The target is the ribonuclease P protein component of Maridesulfovibrio salexigens.

Target sequence: MSRLSWKKEHKLLRKPEFDLCYEQGKKLFTKSFILFVLCHGSGPSGVRLGLTVSRKKGPAVVRNRIKRVLRSYFRINQEIFQVRADIIIVPKRALDGKTITYALAEKELLPMVGKINKLSCGGE

Starting minibinder: MTLEEIIREFIEAVRDAYDLLEALEFGFGDEESGEPWSPEFIAKMAVMMYGYALKDFREALEALQ

Computed backbone of the complex, before any changes:
Amino acid sequence: MSRLSWKKEHKLLRKPEFDLCYEQGKKLFTKSFILFVLCHGSGPSGVRLGLTVSRKKGPAVVRNRIKRVLRSYFRINQEIFQVRADIIIVPKRALDGKTITYALAEKELLPMVGKINKLSCGGE
Amino acid sequence: MTLEEIIREFIEAVRDAYDLLEALEFGFGDEESGEPWSPEFIAKMAVMMYGYALKDFREALEALQ
Repeated sequence: MSRLSWKKEHKLLRKPEFDLCYEQGKKLFTKSFILFVLCHGSGPSGVRLGLTVSRKKGPAVVRNRIKRVLRSYFRINQEIFQVRADIIIVPKRALDGKTITYALAEKELLPMVGKINKLSCGGE
Repeated sequence: MTLEEIIREFIEAVRDAYDLLEALEFGFGDEESGEPWSPEFIAKMAVMMYGYALKDFREALEALQ
């Protein structure tokens, strides 16, 4: 099993999936994040995550911290999503990548889980 | 909504559009490839995001009447 197949099986997006989600996804906004959400159907634990973090957010260590916090949130919280969806998260200028914590991500993203679970995705 | 609030929401929408375009220009989606999005894709996203900001702004102004 290649690492690319493993990443797809473990809920990570690849470039074509990013493009589709950006083009067709519903947009949601928090103080620190823009989310693009492309729903494919219902079902638990079906979220795949994409992250687009600008190099202007800082050096690699800062950008990797942002990615690590966000990946941890989605890994820990897969089961509270009731849809199969691709989700792209884009950190906004307001996010300070040096101080991002899991608690900040949880505070801003939990309300979005509720909105995402209410999407009418087709497929029953 | 007041006119002041409508303008503030428009400014925020424009800032969000800018943040996305900056992320596409200077970010990576596929960590393994590291390739940025093409200028054509970025242009398409700009038209979409700023278009939605203007549409929402116009609709809010009309509702104020």

All structures and outcomes here are computed predictions, and none has been tested in the lab.

## Candidate 1: E22D/F26Q

The binder's Glu22 and Phe26 both rest against target Lys56. Phe26 also touches target Ser54 and forms a backbone hydrogen bond with Arg55. Scored against the target, E22D/F26Q shows a large predicted loss in affinity relative to the starting design, our first reference. No reliable bound structure emerges, so the shorter acid, the missing ring or both could be responsible.

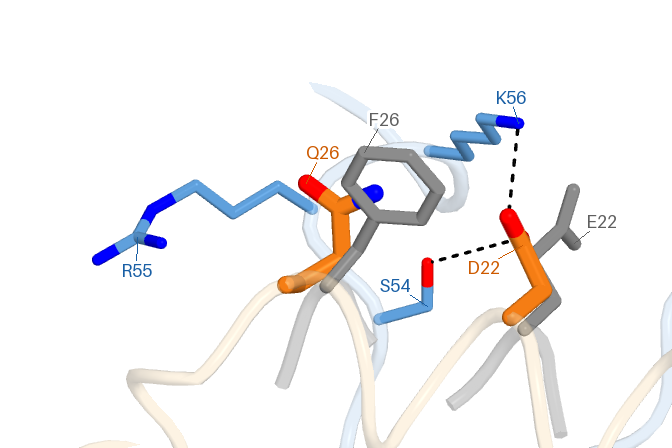
E22D/F26Q beside target Ser54, Arg55 and Lys56, with old side chains in gray, new ones in orange and target residues in blue. In every panel, a dashed line is a polar contact in that particular model; the text goes by what most predictions agree on, which may be fewer bonds.

## Candidate 2: D19Q/E32D

Binder Asp19 lies against target Lys92 and Arg93, holding the latter by a salt bridge and a hydrogen bond to its backbone. Binder Glu32 pairs with target Lys7. In simulations, D19Q/E32D is predicted to bind far less favorably than the reference. Its placement is uncertain. Neutralizing Asp19 is a plausible cause, though the two mutations are not separated.

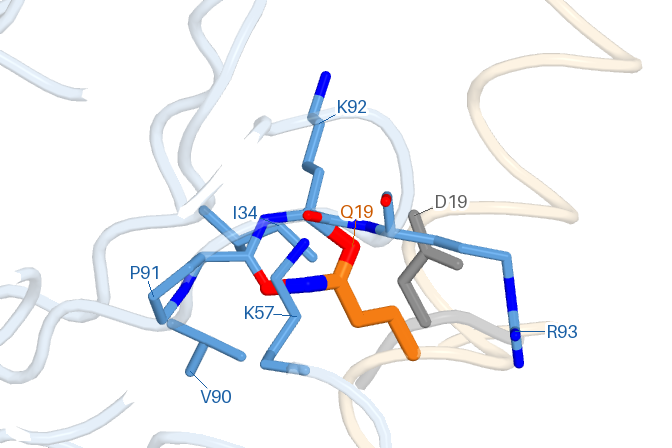
D19Q near target Lys92 and Arg93.

## Candidate 3: M48E

Met48, on the binder's second helix, leans on target Lys27. The M48E binder is predicted to bind much more weakly than the reference. There are no dependable contacts to inspect, but the new acid may be repelled by nearby target Glu23.

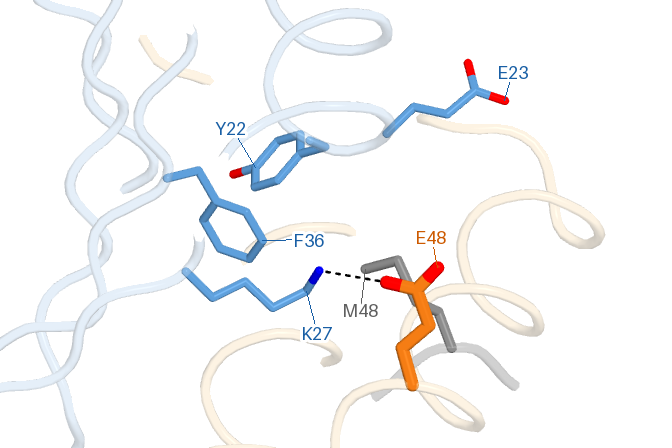
M48E with target Tyr22, Glu23, Lys27 and Phe36.

## Candidate 4: E25K

Glu25, on the binder's first helix, only grazes target Arg55. Reversing its charge with E25K brings a predicted gain in affinity, and this becomes the reference. Lys25 is just as peripheral, and binder Glu32 stops touching target Lys7. These contacts do not explain the gain.

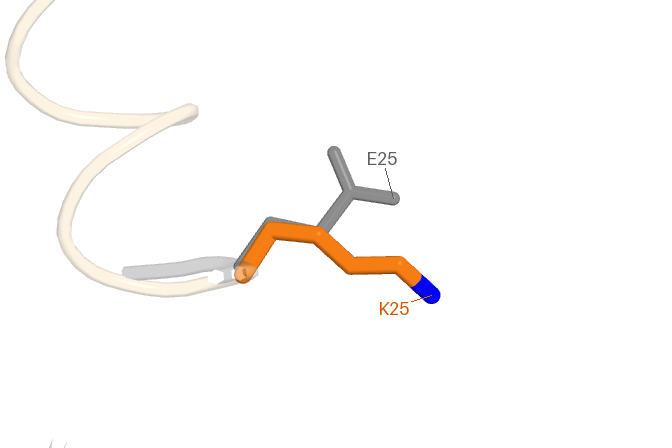
E25K, with no target residue close enough to be drawn.

## Candidate 5: M48Q/Y52D

In the reference, binder Tyr52 rests on target Lys27, while Met48 only skims that lysine and its neighbors. In simulations, M48Q/Y52D is predicted to bind more favorably, so both mutations join E25K in the reference. Gln48 now lies against Lys27, and Asp52 forms a salt bridge with it. Matching the lysine's charge probably helps, but either mutation could contribute.

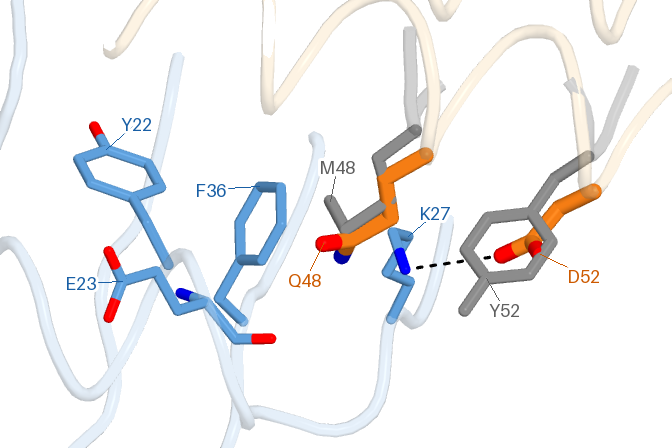
M48Q/Y52D around target Lys27, with Tyr22, Glu23 and Phe36.

## Candidate 6: G29D/E35Y

In the binder's loop, Gly29 brushes target Phe18 and Leu51, and Glu35 brushes target Lys15. With G29D/E35Y, the binder is expected to bind much more weakly than the reference. It cannot be placed with confidence. A charge beside two hydrophobic residues may be costly, although the tyrosine could also be at fault.

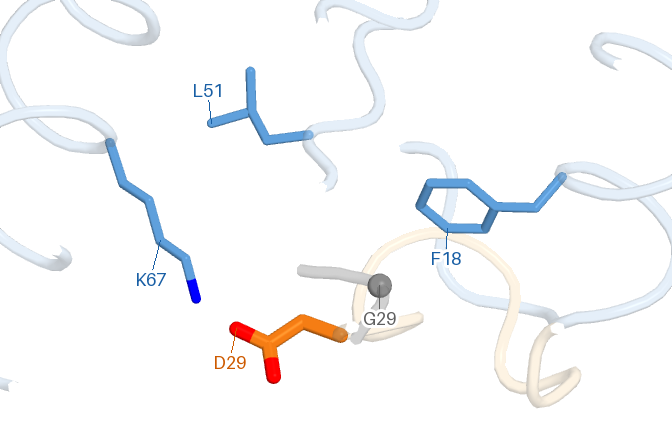
G29D laid onto the earlier design's pose, near target Phe18, Leu51 and Lys67.

## Candidate 7: D19E/F41S

Binder Asp19 contacts target Lys92 and Arg93, while binder Phe41 covers Asp19, Tyr22 and Glu23 on a target helix. Scoring D19E/F41S gives a large computed loss in affinity. No convincing complex results. Glutamate keeps the charge but changes its reach, and serine gives up a broad packing surface, so either might undo the fit.

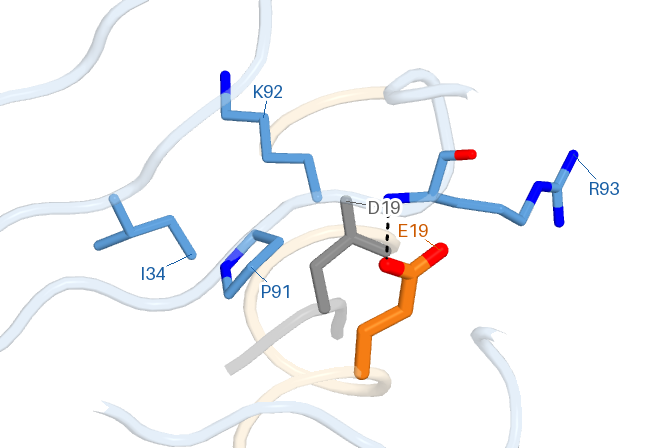
D19E beside target Ile34, Pro91, Lys92 and Arg93.

## Candidate 8: F41N

This time only binder Phe41 changes, at its seat on target Asp19, Tyr22 and Glu23. For F41N, modelled binding is far less favorable than the reference's. The binder has no well-defined position, suggesting that a small polar side chain cannot replace the ring against this helix.

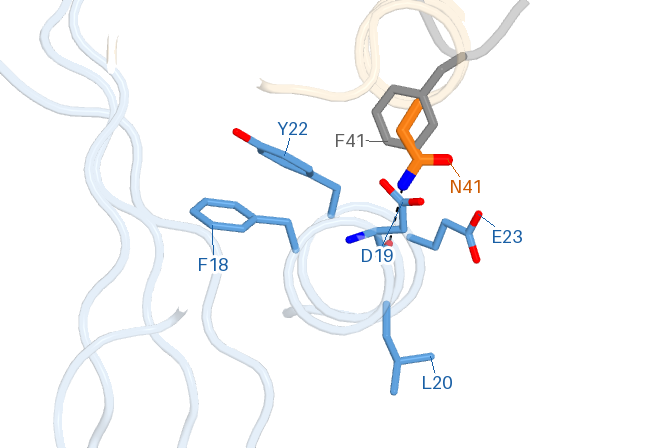
F41N facing target Asp19, Tyr22 and Glu23.

## Candidate 9: F28Y

Phe28, in the binder's loop, lies against target Arg55, and F28Y adds a hydroxyl to its ring. This binder is predicted to bind much more weakly than the reference. Without a trustworthy structure, the cost of so small a change in this sequence goes unexplained.

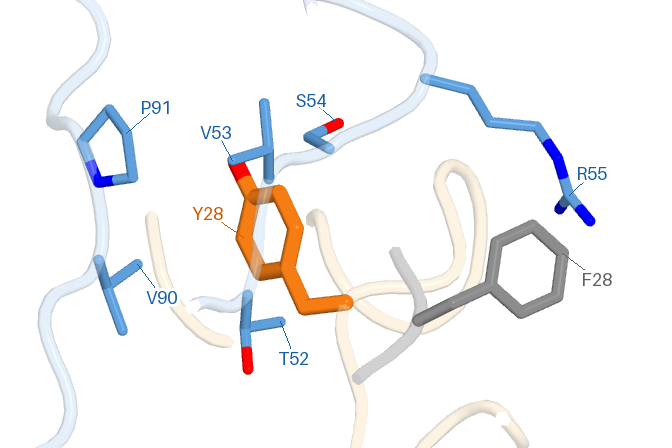
F28Y laid onto the earlier design's pose, near target Thr52, Ser54, Arg55 and Val90.

## Candidate 10: D16Q/W37F

Binder Asp16 touches target Phe29 and pairs with Lys92. Trp37, in the binder's loop, nestles among target Lys15, Phe18, Tyr22 and Thr52 and hydrogen-bonds to target Asp19. Against the target, D16Q/W37F shows a large predicted drop in affinity.

Gln16 keeps the Phe29 contact without the salt bridge, and Phe37 retains only Tyr22 and Thr52. Binder Gln48 and Met49 also let go of target Lys27 and Phe29, respectively. New salt bridges, from binder Glu31 to target Arg71 and binder Glu32 to target Lys11, apparently cannot make up for these losses.

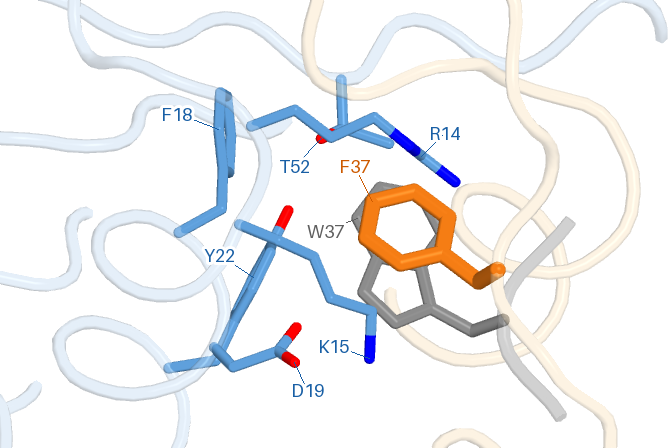
W37F among target Lys15, Phe18, Asp19, Tyr22 and Thr52.

## Candidate 11: F41A/Q48T

On the binder's second helix, Phe41 meets target Asp19, Tyr22 and Glu23, and Gln48 meets target Lys27. In simulations, F41A/Q48T is predicted to bind far less favorably than the reference. The bound arrangement is unresolved. Judging from F41N, losing the ring could be enough, leaving the threonine's effect unknown.

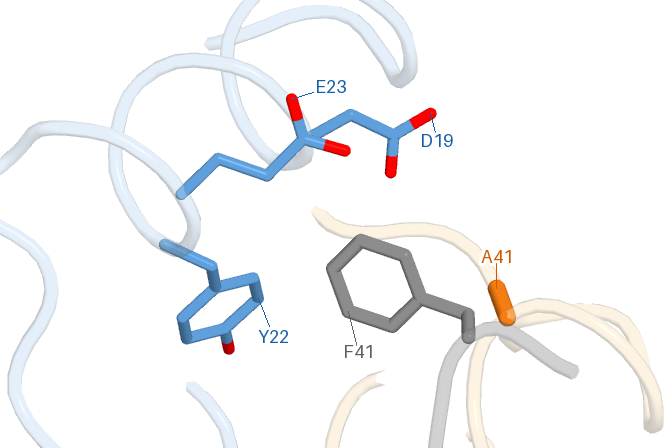
F41A opposite target Asp19, Tyr22 and Glu23.

## Candidate 12: L24I/E32D

Binder Leu24 sits against target Tyr22, while Glu32 now has no stable partner. The L24I/E32D binder is predicted to bind much more weakly than the reference. Asp32 gains salt bridges to target Lys67 and Arg71, but Ile24 loses Tyr22, and binder Trp37 slips off target Phe18 and Thr52. Isoleucine's branching or a tug on the loop may disturb packing that is worth more than the new charge pairs.

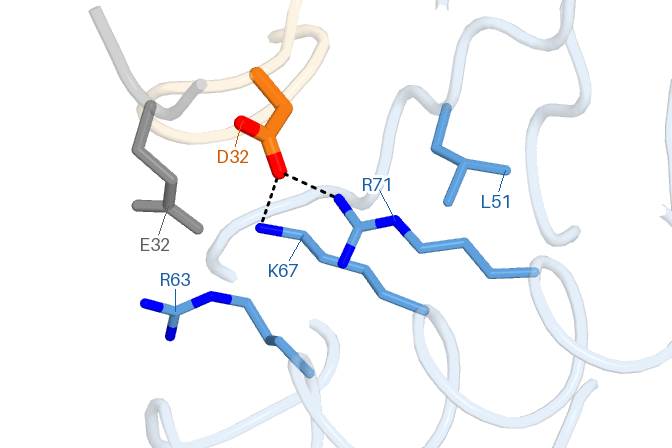
E32D near target Arg63, Lys67 and Arg71.

## Candidate 13: Y18D/F28Y

Binder Tyr18 rests on target Arg93, and binder Phe28 on target Arg55. From simulations of the complex, Y18D/F28Y is expected to bind more favorably than the reference, and both mutations are carried forward.

Tyr28 hydrogen-bonds to Arg55, while Asp18 hardly reaches Arg93. Since F28Y alone fares badly against the same reference, Y18D makes the difference in this pair. Extra negative charge near a basic patch may help, but the contacts do not fully explain the reversal.

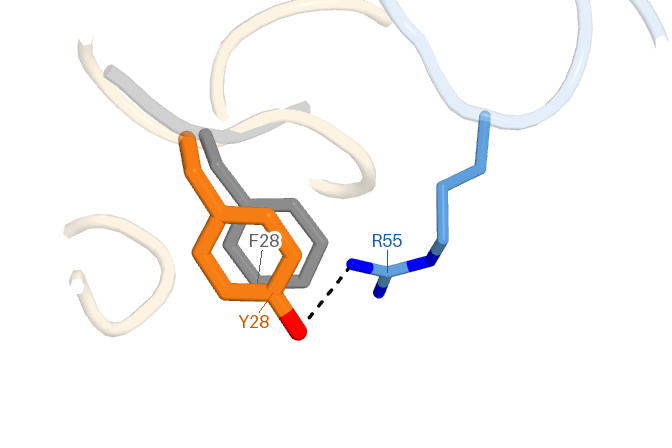
F28Y beside target Arg55.

## Candidate 14: D19L/F26I

Binder Asp19 makes its salt bridge and hydrogen bond with target Arg93. Binder Phe26 touches target Lys56 and bonds to Arg55, backbone to backbone. Scored against the target, D19L/F26I shows a large predicted loss in affinity. No credible docking is found. Leucine cannot make aspartate's polar interactions, and isoleucine may be a poor substitute for a flat ring.

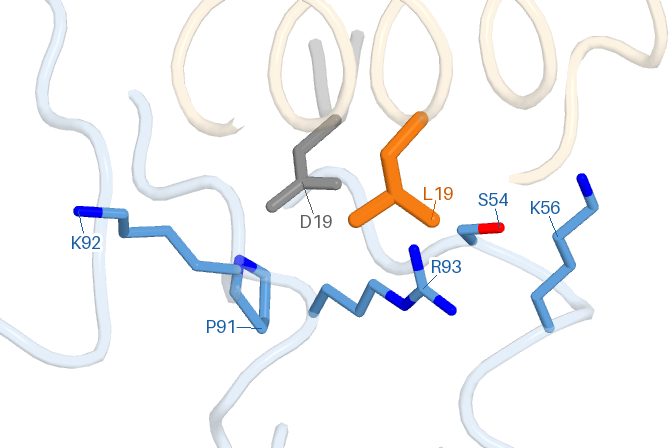
D19L near target Lys56, Lys92 and Arg93.

## Candidate 15: E22L/G29S

Binder Glu22 lies along target Lys56, and Gly29 makes faint contact with target Phe18 and Leu51. In simulations, E22L/G29S is predicted to bind less favorably than the reference. Yet Leu22 still touches Lys56, Ser29 settles against Phe18, and binder Gln48 regains a contact with target Lys27 that faded in candidate 13. Removing an acid beside Lys56 may outweigh the extra packing.

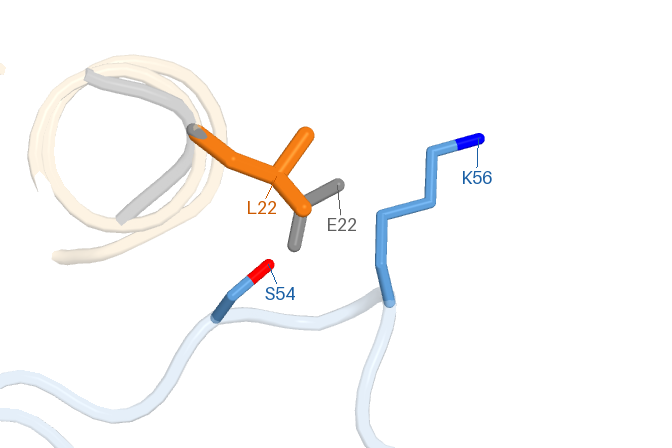
E22L beside target Ser54 and Lys56.

## Candidate 16: A23D/Q48K

Binder Ala23 just reaches target Thr52, Ser54 and Val90, while Gln48 lightly touches target Tyr22, Glu23 and Lys27. With A23D/Q48K, predicted binding is much weaker than the reference's. The complex is too uncertain to read. Aspartate might bury a charge in a tight space, or the new lysine might repel Lys27.

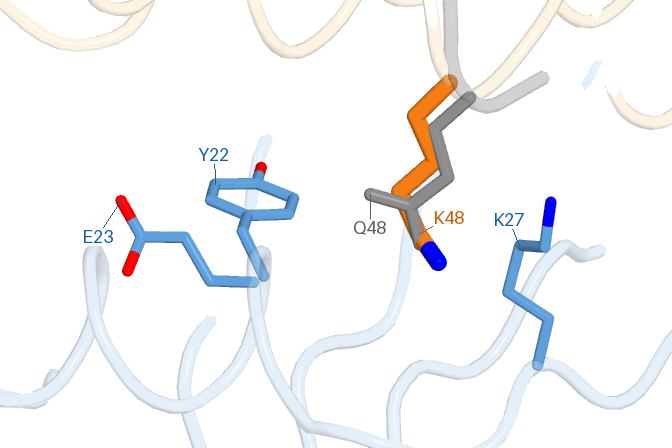
Q48K near target Tyr22, Glu23 and Lys27.

## Candidate 17: L24F/M45H

Binder Leu24 and Met45 both press on target Tyr22, and Met45 also reaches target Phe36. For L24F/M45H, computed affinity falls sharply. Both new rings touch Tyr22, but His45 misses Phe36. Binder Leu20 shifts from target Tyr22 to Val90, and binder Phe41 and Lys44 lose their packing against target Glu23. Rigid rings may fit this patch less well than aliphatic chains.

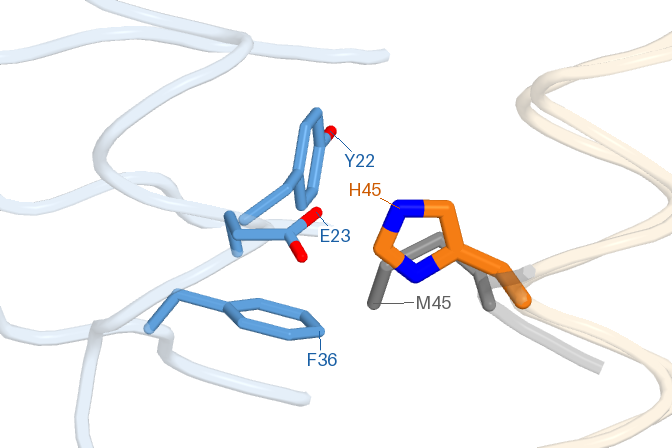
M45H with target Tyr22, Glu23 and Phe36.

## Candidate 18: G29S/E35P

The binder's Gly29 grazes target Phe18 and Leu51, and its Glu35 grazes target Lys15. In simulations, G29S/E35P is predicted to bind about as favorably as the reference, which stays unchanged. Ser29 again rests on Phe18, and Pro35 remains marginal. Both seem tolerated, hinting that E22L is the costly half of candidate 15.

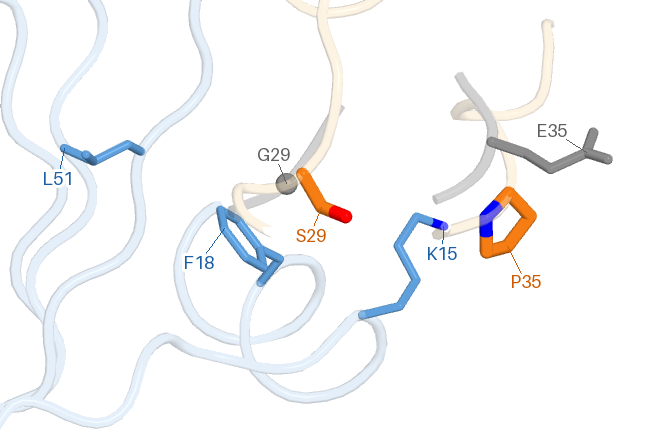
G29S/E35P near target Lys15, Phe18 and Leu51.

## The resulting design

The best design is candidate 13, carrying Y18D/E25K/F28Y/M48Q/Y52D. It is predicted to bind far better than the starting design, and its interface is modelled with confidence.

Final sequence: MTLEEIIREFIEAVRDADDLLEALKFGYGDEESGEPWSPEFIAKMAVQMYGDALKDFREALEALQ

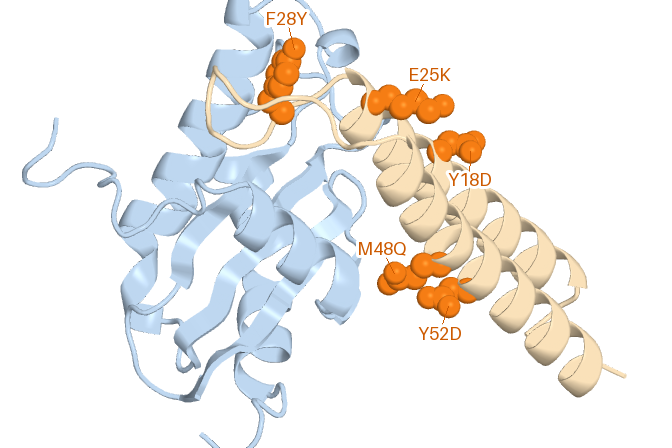
The final complex, with the target in pale blue, the binder in pale orange and side chains that differ from the start as orange spheres.

## What this target wants

The predictions favor a hydrophobic center over target Phe18, Tyr22, Phe29 and Phe36. The binder supplies large aromatics at Trp37 and Phe41, supported by Leu20, Leu24, Met45 and Met49. Phe41 has the most direct evidence, since replacing it alone is enough for a large predicted loss.

Around that center, they favor binder acids facing the target's basic residues: Asp16 at Lys92, Asp19 at Arg93, Glu22 at Lys56, Asp30 at Lys11 and Asp52 at Lys27. Binder Lys44 offers the opposite charge to target Glu23. The binder's Phe26 and Tyr28 hold the target's Arg55 region, though the tyrosine is favored only alongside Asp18.

The models argue against shrinking the central aromatics, reshaping Leu24 or replacing binder Asp19, although most of that evidence comes from paired mutations. Binder position 48 appears best left uncharged, and position 29 small and neutral. Extra salt bridges from the binder's loop are not expected to pay for lost central packing.